The target was a Dictyobacter protein containing a C-terminal domain of the kind found in large ribosomal subunit protein bL12. Its site spanned several helices and two loop stretches, with exposed aromatic side chains among acidic ones. All structures and binding outcomes here were computed, and none was measured.

Target sequence: MHIFGGFKNRSQQWEPEKPSFTSLQEEIVWDLTYKGKIFAIKTYRVRTGVGLREAKQAVESIERELKAAANPYMDTDKLQSMVQAGQKLQAIKYYREMTGVGLKEAKEAVDWLGASLCNR

Starting design, a 69-residue minibinder with two helices: SRAEARLDLLKTILKVFKRREAHLKANYPRSGMSRPMFDLKAAEARRIIKRARRFIREAEREVARARAQ

Predicted starting complex, target first:
Amino acid sequence: MHIFGGFKNRSQQWEPEKPSFTSLQEEIVWDLTYKGKIFAIKTYRVRTGVGLREAKQAVESIERELKAAANPYMDTDKLQSMVQAGQKLQAIKYYREMTGVGLKEAKEAVDWLGASLCNR
Amino acid sequence: SRAEARLDLLKTILKVFKRREAHLKANYPRSGMSRPMFDLKAAEARRIIKRARRFIREAEREVARARAQ
């Protein structure tokens, strides 16, 4: 059950409310970041009126540059999976590689995540 | 031009991820997100911002070369 606002909204989150966009390109980058490729293609079609093939090609061009900038190694679900599987050392290494923090900070983060998942 | 379009796209990517970092920071206390997950997502945004700035500098040079022709 999704309950918006405050304490009740714990499991959902990292999408900010979608702002108003004048720029189509900015809206597509935002949609790719927060909603996914299918939503971005729909946005492109709505704003431009082009067919699916043309919209897909345009969005994929933007996505290629976004992926180059975004570094495809980041995967927060991968971190959670490693912790749930008991792969603590692998999770620590992954966290360090992705965040750039020191070993102590990464170990604390992974320990906290493991404890949090167990105490659900 | 193609070089100018790429520069514009890179600037757009930078803008979106600066907003993401700001939004993560402003909303983390009320969000229910675990501290490690917040740290990971914020670091992702910072890495993208840093890389986008590098690509923008490179693209600005490419635009300058194209305009000098």
């Amino acid at each position: 059950m999704h309950i918006f606002g405050g304490f009740k909204n714990r499991s959902q989150q990292w999408e900010p409310e979608k702002p108003s966009f004048t720029s189509l390109q900015e809206e597509i980058v935002w949609d790719l970041t927060y909603k996914g490729k299918i939503f971005a293609i729909k946005t492109y079609r709505v704003r431009t009126g082009v067919g699916l093939r043309e919209a897909k090609q345009a969005v994929e061009s933007i996505e290629r540059e976004l992926k180059a900038a975004a570094n495809p190694y980041m995967d927060t679900d991968k971190l959670q999976s490693m912790v749930q599987a008991g792969q603590k050392l692998q999770a620590i290494k992954y966290y360090r590689e992705m965040t750039g923090v020191g070993l102590k900070e990464a170990k604390e983060a992974v320990d906290w995540l493991g404890a949090s998942l167990c105490n659900r | 031009s193609r070089a100018e379009a790429r520069l514009d796209l890179l600037k757009t990517i930078l803008k979106v991820f600066k907003r993401r970092e700001a939004h993560l920071k402003a909303n983390y206390p009320r969000s229910g997100m675990s501290r490690p997950m917040f740290d990971l997502k914020a670091a992702e945004a910072r890495r993208i911002i840093k890389r986008a700035r590098r690509f923008i500098r490179e693209a600005e040079r490419e635009v300058a070369r194209a305009r000098a022709q």

The binder's first helix lay against target Glu26, Val29 and Leu66 and extended toward the Trp14 loop. Its second ran from target Trp112 past Tyr95 to Ala69. Each variant added binder mutations to the working design, the best one so far.

## Variant 1

With Asn27 to Glu and Asp39 to Asn, the predicted interface was better than the starting one. The pose shifted, and Glu27 reached target Trp14. Asp39 had only grazed the target, whereas Asn39 hydrogen-bonded to target Tyr95 and Glu105, plausibly because an amide suits a neighboring carboxylate better than another acid does. Both mutations were carried forward.

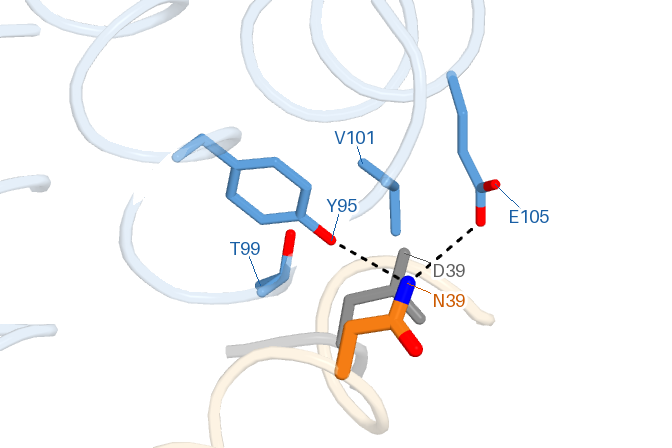
Asp39 to Asn near target Tyr95 and Glu105, with the old side chain gray, the new one orange and target residues blue. The close-ups each come from a single predicted structure, whose polar contacts are dashed; the discussion ignores those that don't recur across predictions.

## Variant 2

The variant carrying Ile13 to Val, Glu44 to Asp and Phe55 to Val was predicted to bind less strongly than the working design. All three side chains shrank. Val13 lost target Glu65, Asp44 traded a hydrogen bond to target Thr76 for contact with Met74, and Val55 hardly reached target Ala68 and Ala69. Reduced reach may have been the cost.

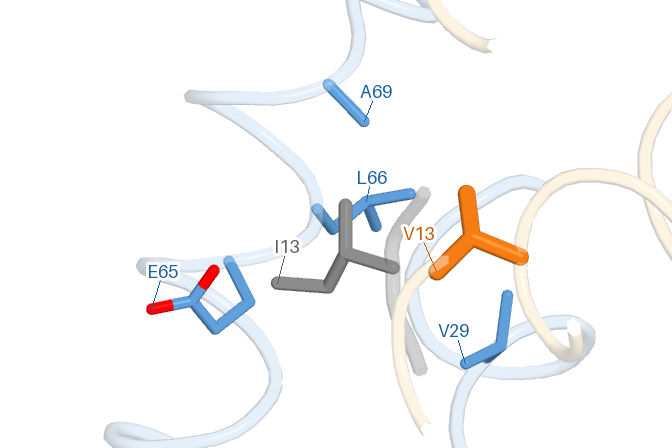
Ile13 to Val beside target Val29, Glu65 and Leu66.

## Variant 3

Lys41 to Val with Arg47 to Pro reduced modelled binding. Their salt bridges to target Glu15 and Asp75, respectively, disappeared. Pro47 touched target Tyr73 and Met98, but proline lacks a backbone NH and may have strained the helix.

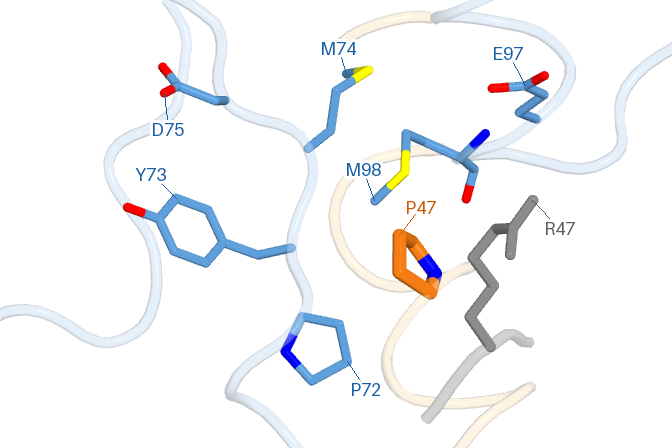
Arg47 to Pro near target Tyr73, Asp75 and Met98.

## Variant 4

Arg35 to His and Asn39 to Phe brought a large predicted loss in complex formation. Arg35 had formed a salt bridge with target Glu105, and Asn39 had hydrogen-bonded to it and Tyr95. Neither ring held a steady contact and the pose moved, suggesting that this patch favored polar partners.

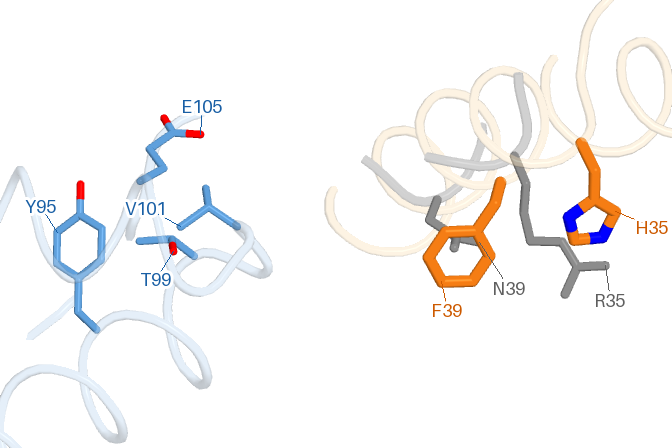
Asn39 to Phe and Arg35 to His near target Tyr95 and Glu105.

## Variant 5

With Arg35 to Tyr, Pro36 to Glu and Ala43 to Val, the predicted interface was far worse than the working design's. The pose shifted and all three positions lost steady contact, giving up the bridge to target Glu105 and packing against Ala109, Trp112 and Thr99. Replacing a positive charge and adding a negative one near Glu105 probably contributed.

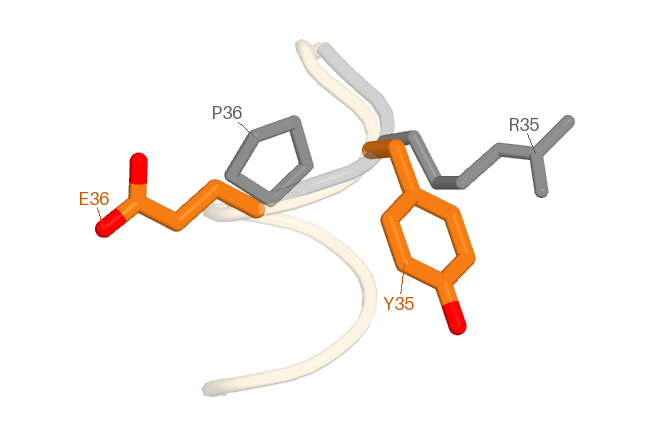
Pro36 to Glu and Arg35 to Tyr, with the old binder laid onto the new pose and no target residue close enough to draw.

## Variant 6

Combining His23 to Arg, Ile48 to Thr and Arg51 to Lys appeared to weaken modelled binding greatly. Arg23 kept histidine's contacts, Thr48 withdrew from target Ala70, and Lys51 gained a hydrogen bond to the backbone of target Ala68. Elsewhere, packing against target Trp30 and Thr33 was lost. The local changes did not explain so large a drop.

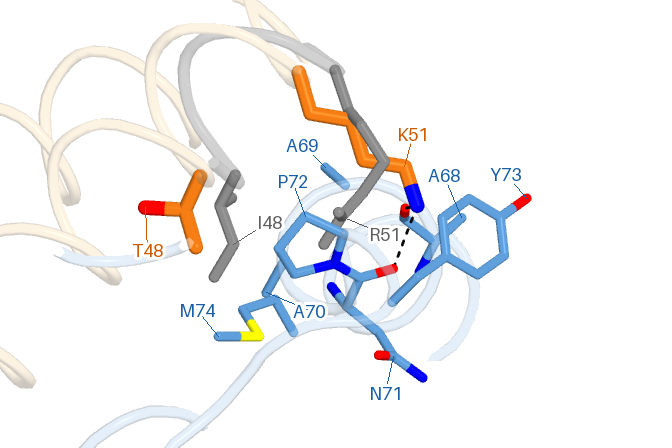
Arg51 to Lys and Ile48 to Thr beside target Ala68, Ala69 and Ala70.

## Variant 7

The predicted effect of His23 to Leu and Met33 to Leu was an improvement. Leu23 gave up a hydrogen bond to the backbone of target Glu17 but extended its packing from Pro16 to Pro19 and Trp30, rings that plausibly suited a nonpolar partner. In the binder's loop, Leu33 kept target Trp14 and added Gln12. Both joined the working design.

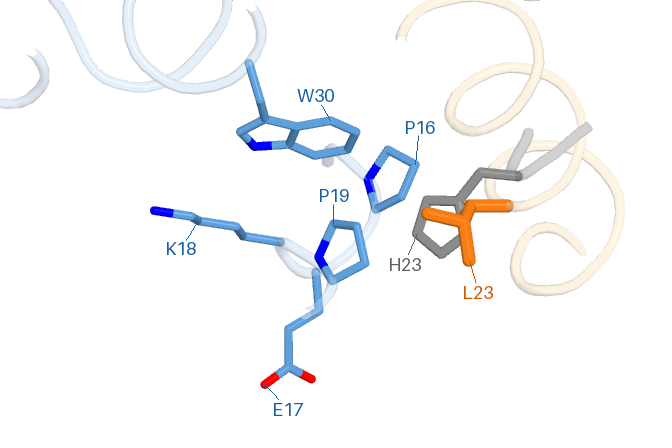
His23 to Leu among target Pro16, Pro19 and Trp30.

## Variant 8

Leu23 to Met and Ser31 to Ala made about no difference to predicted complex formation. Met23 covered the same three target rings, and Ala31 still touched target Trp14, so similar size and packing apparently sufficed. Neither was kept.

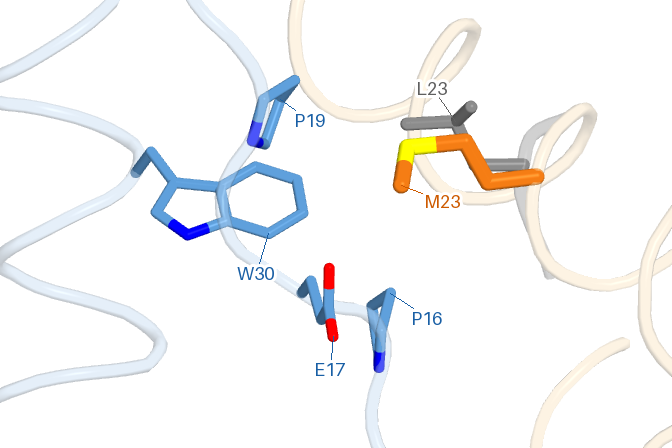
Leu23 to Met among target Pro16, Pro19 and Trp30.

## Variant 9

Ile13 to Met, Arg20 to Tyr and Arg46 to His gave a better predicted interface than the working design's. Tyr20 replaced a salt bridge to target Glu15 with a hydrogen bond and packed against Glu15, Pro16, Trp30 and Tyr34. Met13 kept target Val29 and Leu66 but lost Glu65, while His46 dropped a hydrogen bond to the backbone of target Thr99. The tyrosine's broader packing was a plausible cause, though not isolated. All three were carried forward.

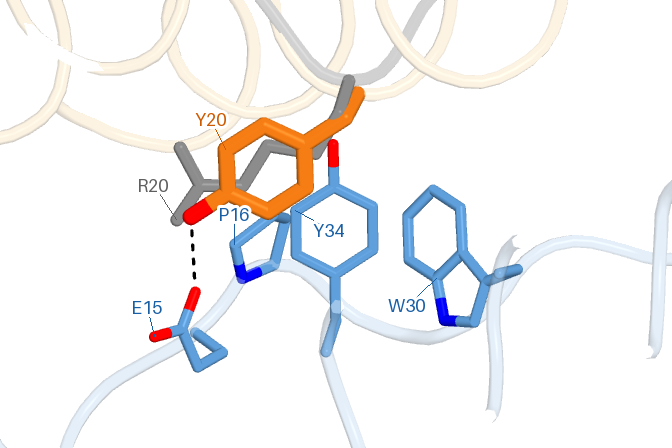
Arg20 to Tyr among target Glu15, Pro16, Trp30 and Tyr34.

## Variant 10

The variant with Tyr20 to Asp and Leu23 to Asn was expected to bind far less strongly than the working design. Asp20 retained only target Tyr34, and Asn23 merely brushed target Trp14 and Pro16. Both left Trp30, probably being too short and polar to cover it.

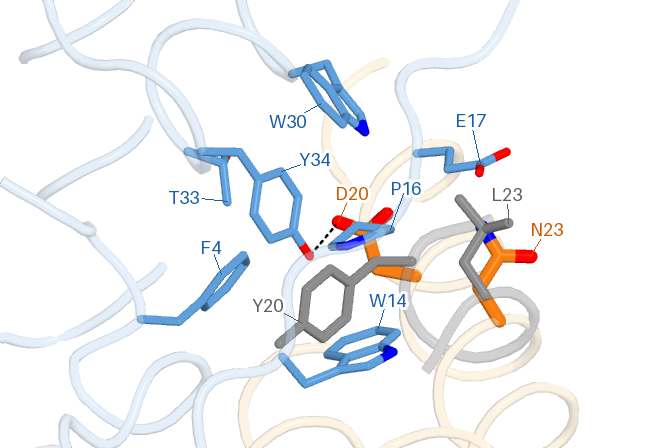
Tyr20 to Asp and Leu23 to Asn near target Pro16, Trp30 and Tyr34.

## Variant 11

Phe17 to Tyr with Ser31 to Ile sharply reduced modelled binding. Tyr17 kept target Thr33 but lost Leu66, perhaps because its hydroxyl fitted poorly beside that nonpolar residue. The bulkier Ile31 only skimmed target Trp14, against which serine and alanine had both packed.

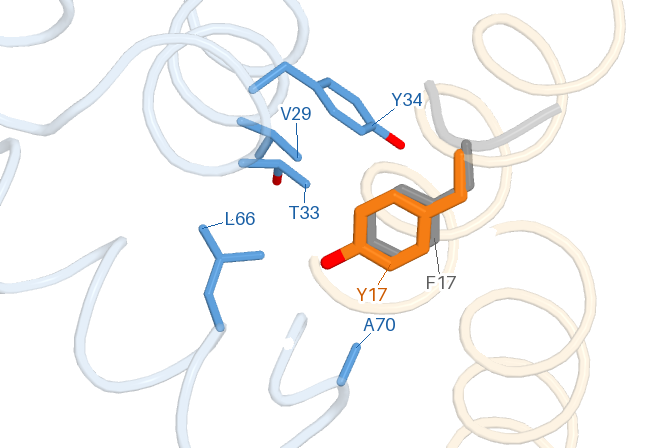
Phe17 to Tyr near target Thr33 and Leu66.

## Variant 12

For Leu9 to Asn and Tyr20 to Gln, the predicted consequence was a large loss. The binder could not be placed reliably, so new contacts were unknown. Leu9 had rested on target Gln25, Ile62 and Glu65, and removing the Tyr20 ring as well may have loosened the first helix.

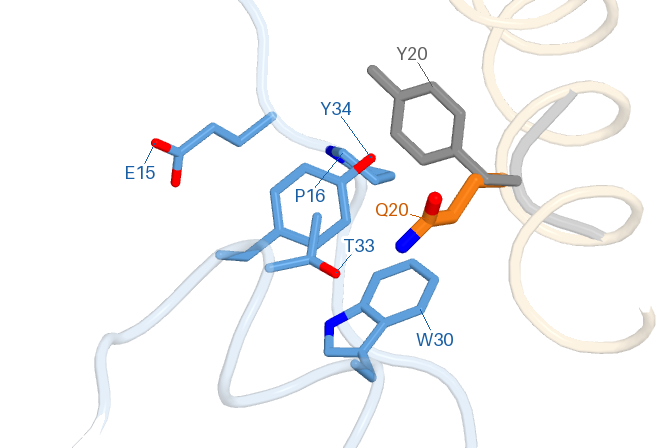
Tyr20 to Gln near target Glu15, Pro16, Trp30 and Tyr34.

## Variant 13

With Val16 to Arg and Ala43 to Trp, the predicted interface was far worse, and the pose was again uncertain. Val16 had nestled against target Glu26, Val29 and Trp30, and Ala43 against target Thr99. One or both of the much larger replacements probably lacked room.

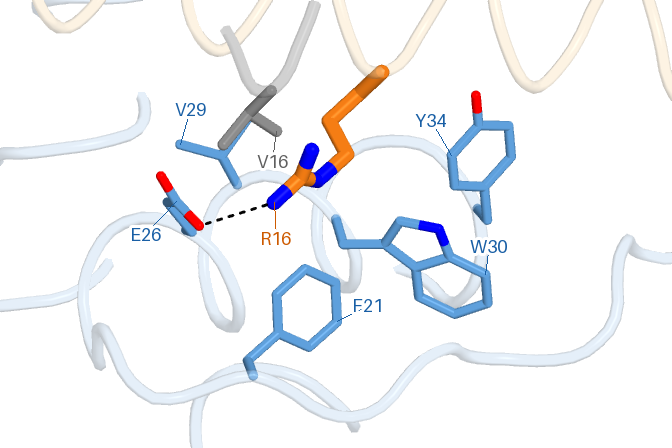
Val16 to Arg near target Glu26, Val29 and Trp30.

## Variant 14

Thr12 to Glu with Pro36 to Arg seemed to weaken predicted binding. Glu12 kept the hydrogen bond to target Gln25 but put a negative charge beside Glu26, where repulsion was likely. Arg36 lost proline's packing on target Ala109 and Trp112, and the pose shifted.

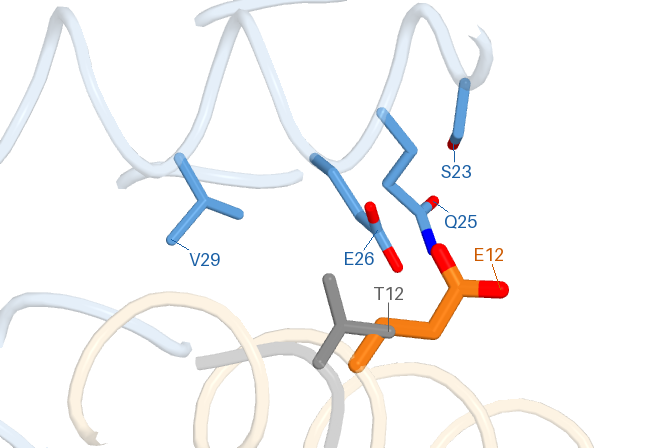
Thr12 to Glu beside target Gln25 and Glu26.

## Variant 15

The modelled effect of Lys15 to Arg and Arg19 to Glu was a reduction in binding. Arg15 preserved the salt bridge to target Glu26. Glu19 still touched target Pro19 but could not donate arginine's hydrogen bond to the Ser20 backbone, making the charge reversal the likelier cause.

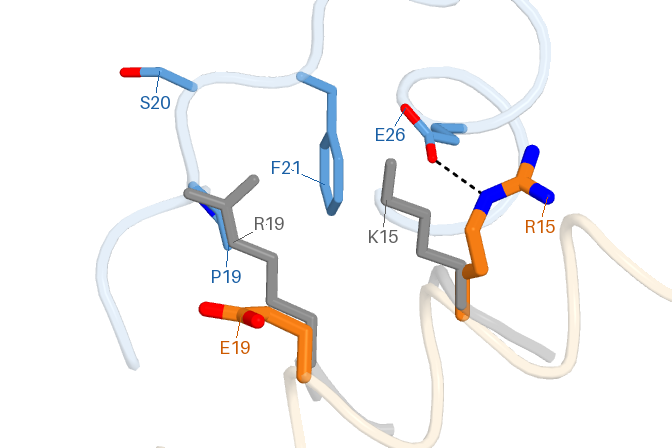
Arg19 to Glu and Lys15 to Arg near target Pro19, Ser20 and Glu26.

## Variant 16

Tyr20 to Asn, Leu23 to Asn and Lys41 to Gln produced a large predicted loss in complex formation. In a shifted pose, Asn20 held only target Tyr34 and Asn23 only target Trp14. Gln41 lost both the bridge to target Glu15 and a hydrogen bond to the Trp14 backbone. As in variant 10, uncovering Trp30 probably mattered.

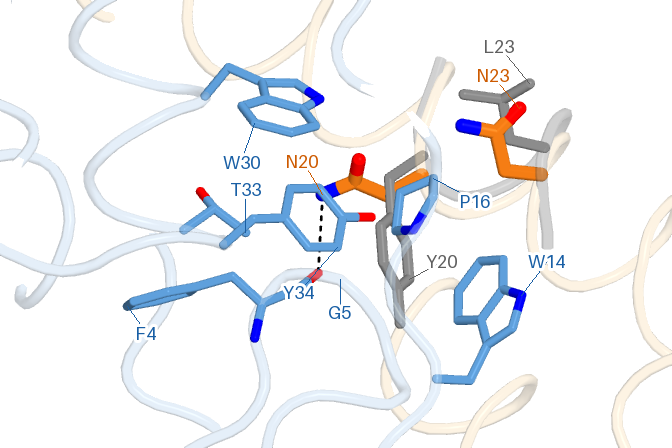
Tyr20 to Asn and Leu23 to Asn near target Trp14, Trp30 and Tyr34.

## Variant 17

Phe17 to Met and Leu23 to Ile gave a far worse predicted interface. Ile23 retained leucine's three partners, while Met17 kept target Thr33 and exchanged Leu66 for Tyr34. Losing Leu66 echoed variant 11 and pointed toward position 17, although isoleucine's branching near the backbone might also have disturbed the helix.

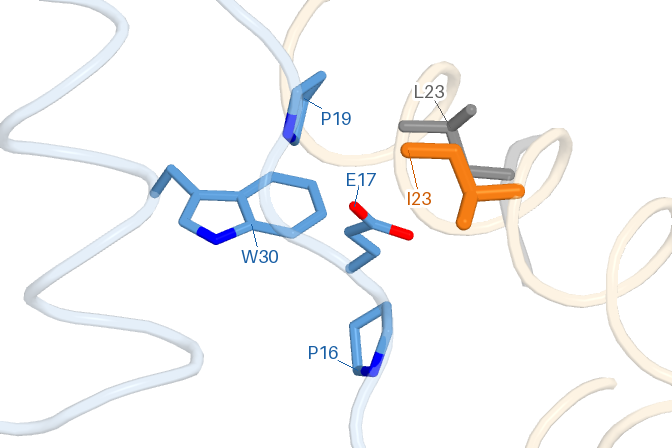
Leu23 to Ile among target Pro16, Pro19 and Trp30.

## Variant 18

The variant with Leu23 to His and Arg47 to Glu was predicted to bind less strongly than the working design. His23 kept target Pro16 and Pro19 but lost Trp30, consistent with variant 7 in reverse. Glu47 still touched target Met98, though its charge may have been unfavorable near Asp75.

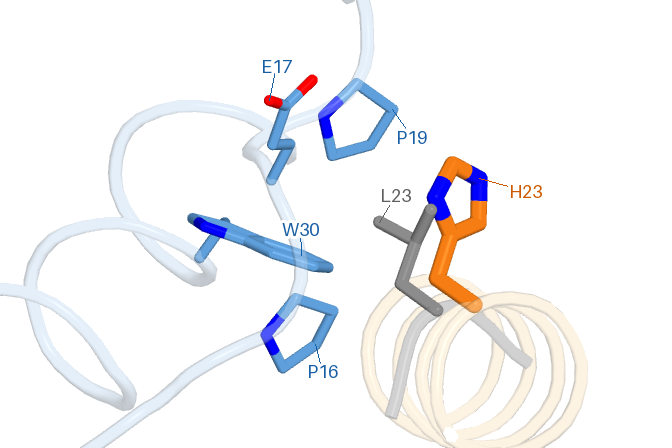
Leu23 to His near target Pro16, Pro19 and Trp30.

## Variant 19

Leu9 to Asn with Leu40 to Gln was roughly neutral for predicted binding. Asn9 hydrogen-bonded to target Gln25 and touched Leu66, while Gln40 lost leucine's packing on target Met74, Thr76, Leu79 and Tyr95. The pose shifted, and new contacts with target Phe4 may have compensated. The result suggested that Asn9 alone did not account for variant 12. Neither mutation was kept.

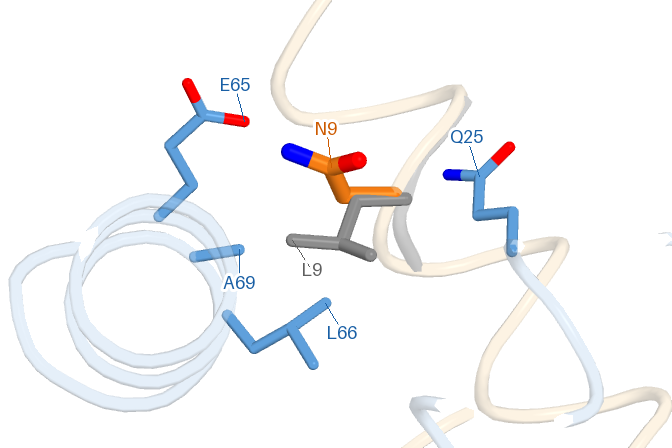
Leu9 to Asn near target Gln25, Glu65 and Leu66, with the old binder laid onto the new pose.

## The final design and what the target favored

Variant 9 was the best overall, with a confidently modelled interface and far better predicted binding than the start. It carried Ile13 to Met, Arg20 to Tyr, His23 to Leu, Asn27 to Glu, Met33 to Leu, Asp39 to Asn and Arg46 to His.

Final sequence: SRAEARLDLLKTMLKVFKRYEALLKAEYPRSGLSRPMFNLKAAEAHRIIKRARRFIREAEREVARARAQ

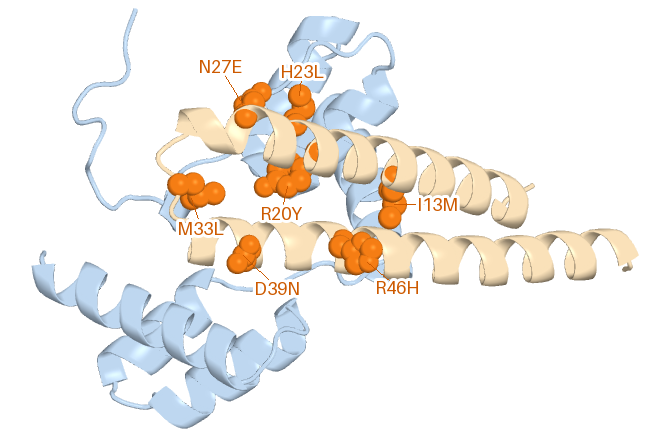
The final complex, with the target pale blue, the binder pale orange and side chains that differ from the start shown as orange spheres.

Because mutations always came in groups, preferences at single positions remained inferences. The predictions most consistently favored covering target Pro16, Pro19, Trp30 and Tyr34, with tyrosine at binder position 20 and leucine or methionine at 23. They also favored Phe17 against target Thr33 and Leu66, and compact side chains at binder positions 16, 31, 36 and 43.

Around this packing, the predictions favored positive charges at binder positions 15 and 41, facing target Glu26 and Glu15, and arginine at 19 for the target backbone. Arg35 and Asn39 suited target Glu105 early on, though neither was a steady contact in the final model. Binder Leu9 and Leu40 packed broadly but appeared replaceable together.

The changes to avoid, by these predictions, were short polar residues at binder positions 20 and 23, replacement of Phe17, added bulk at the compact positions, proline in the middle of the second helix, and acids beside the target's own carboxylates.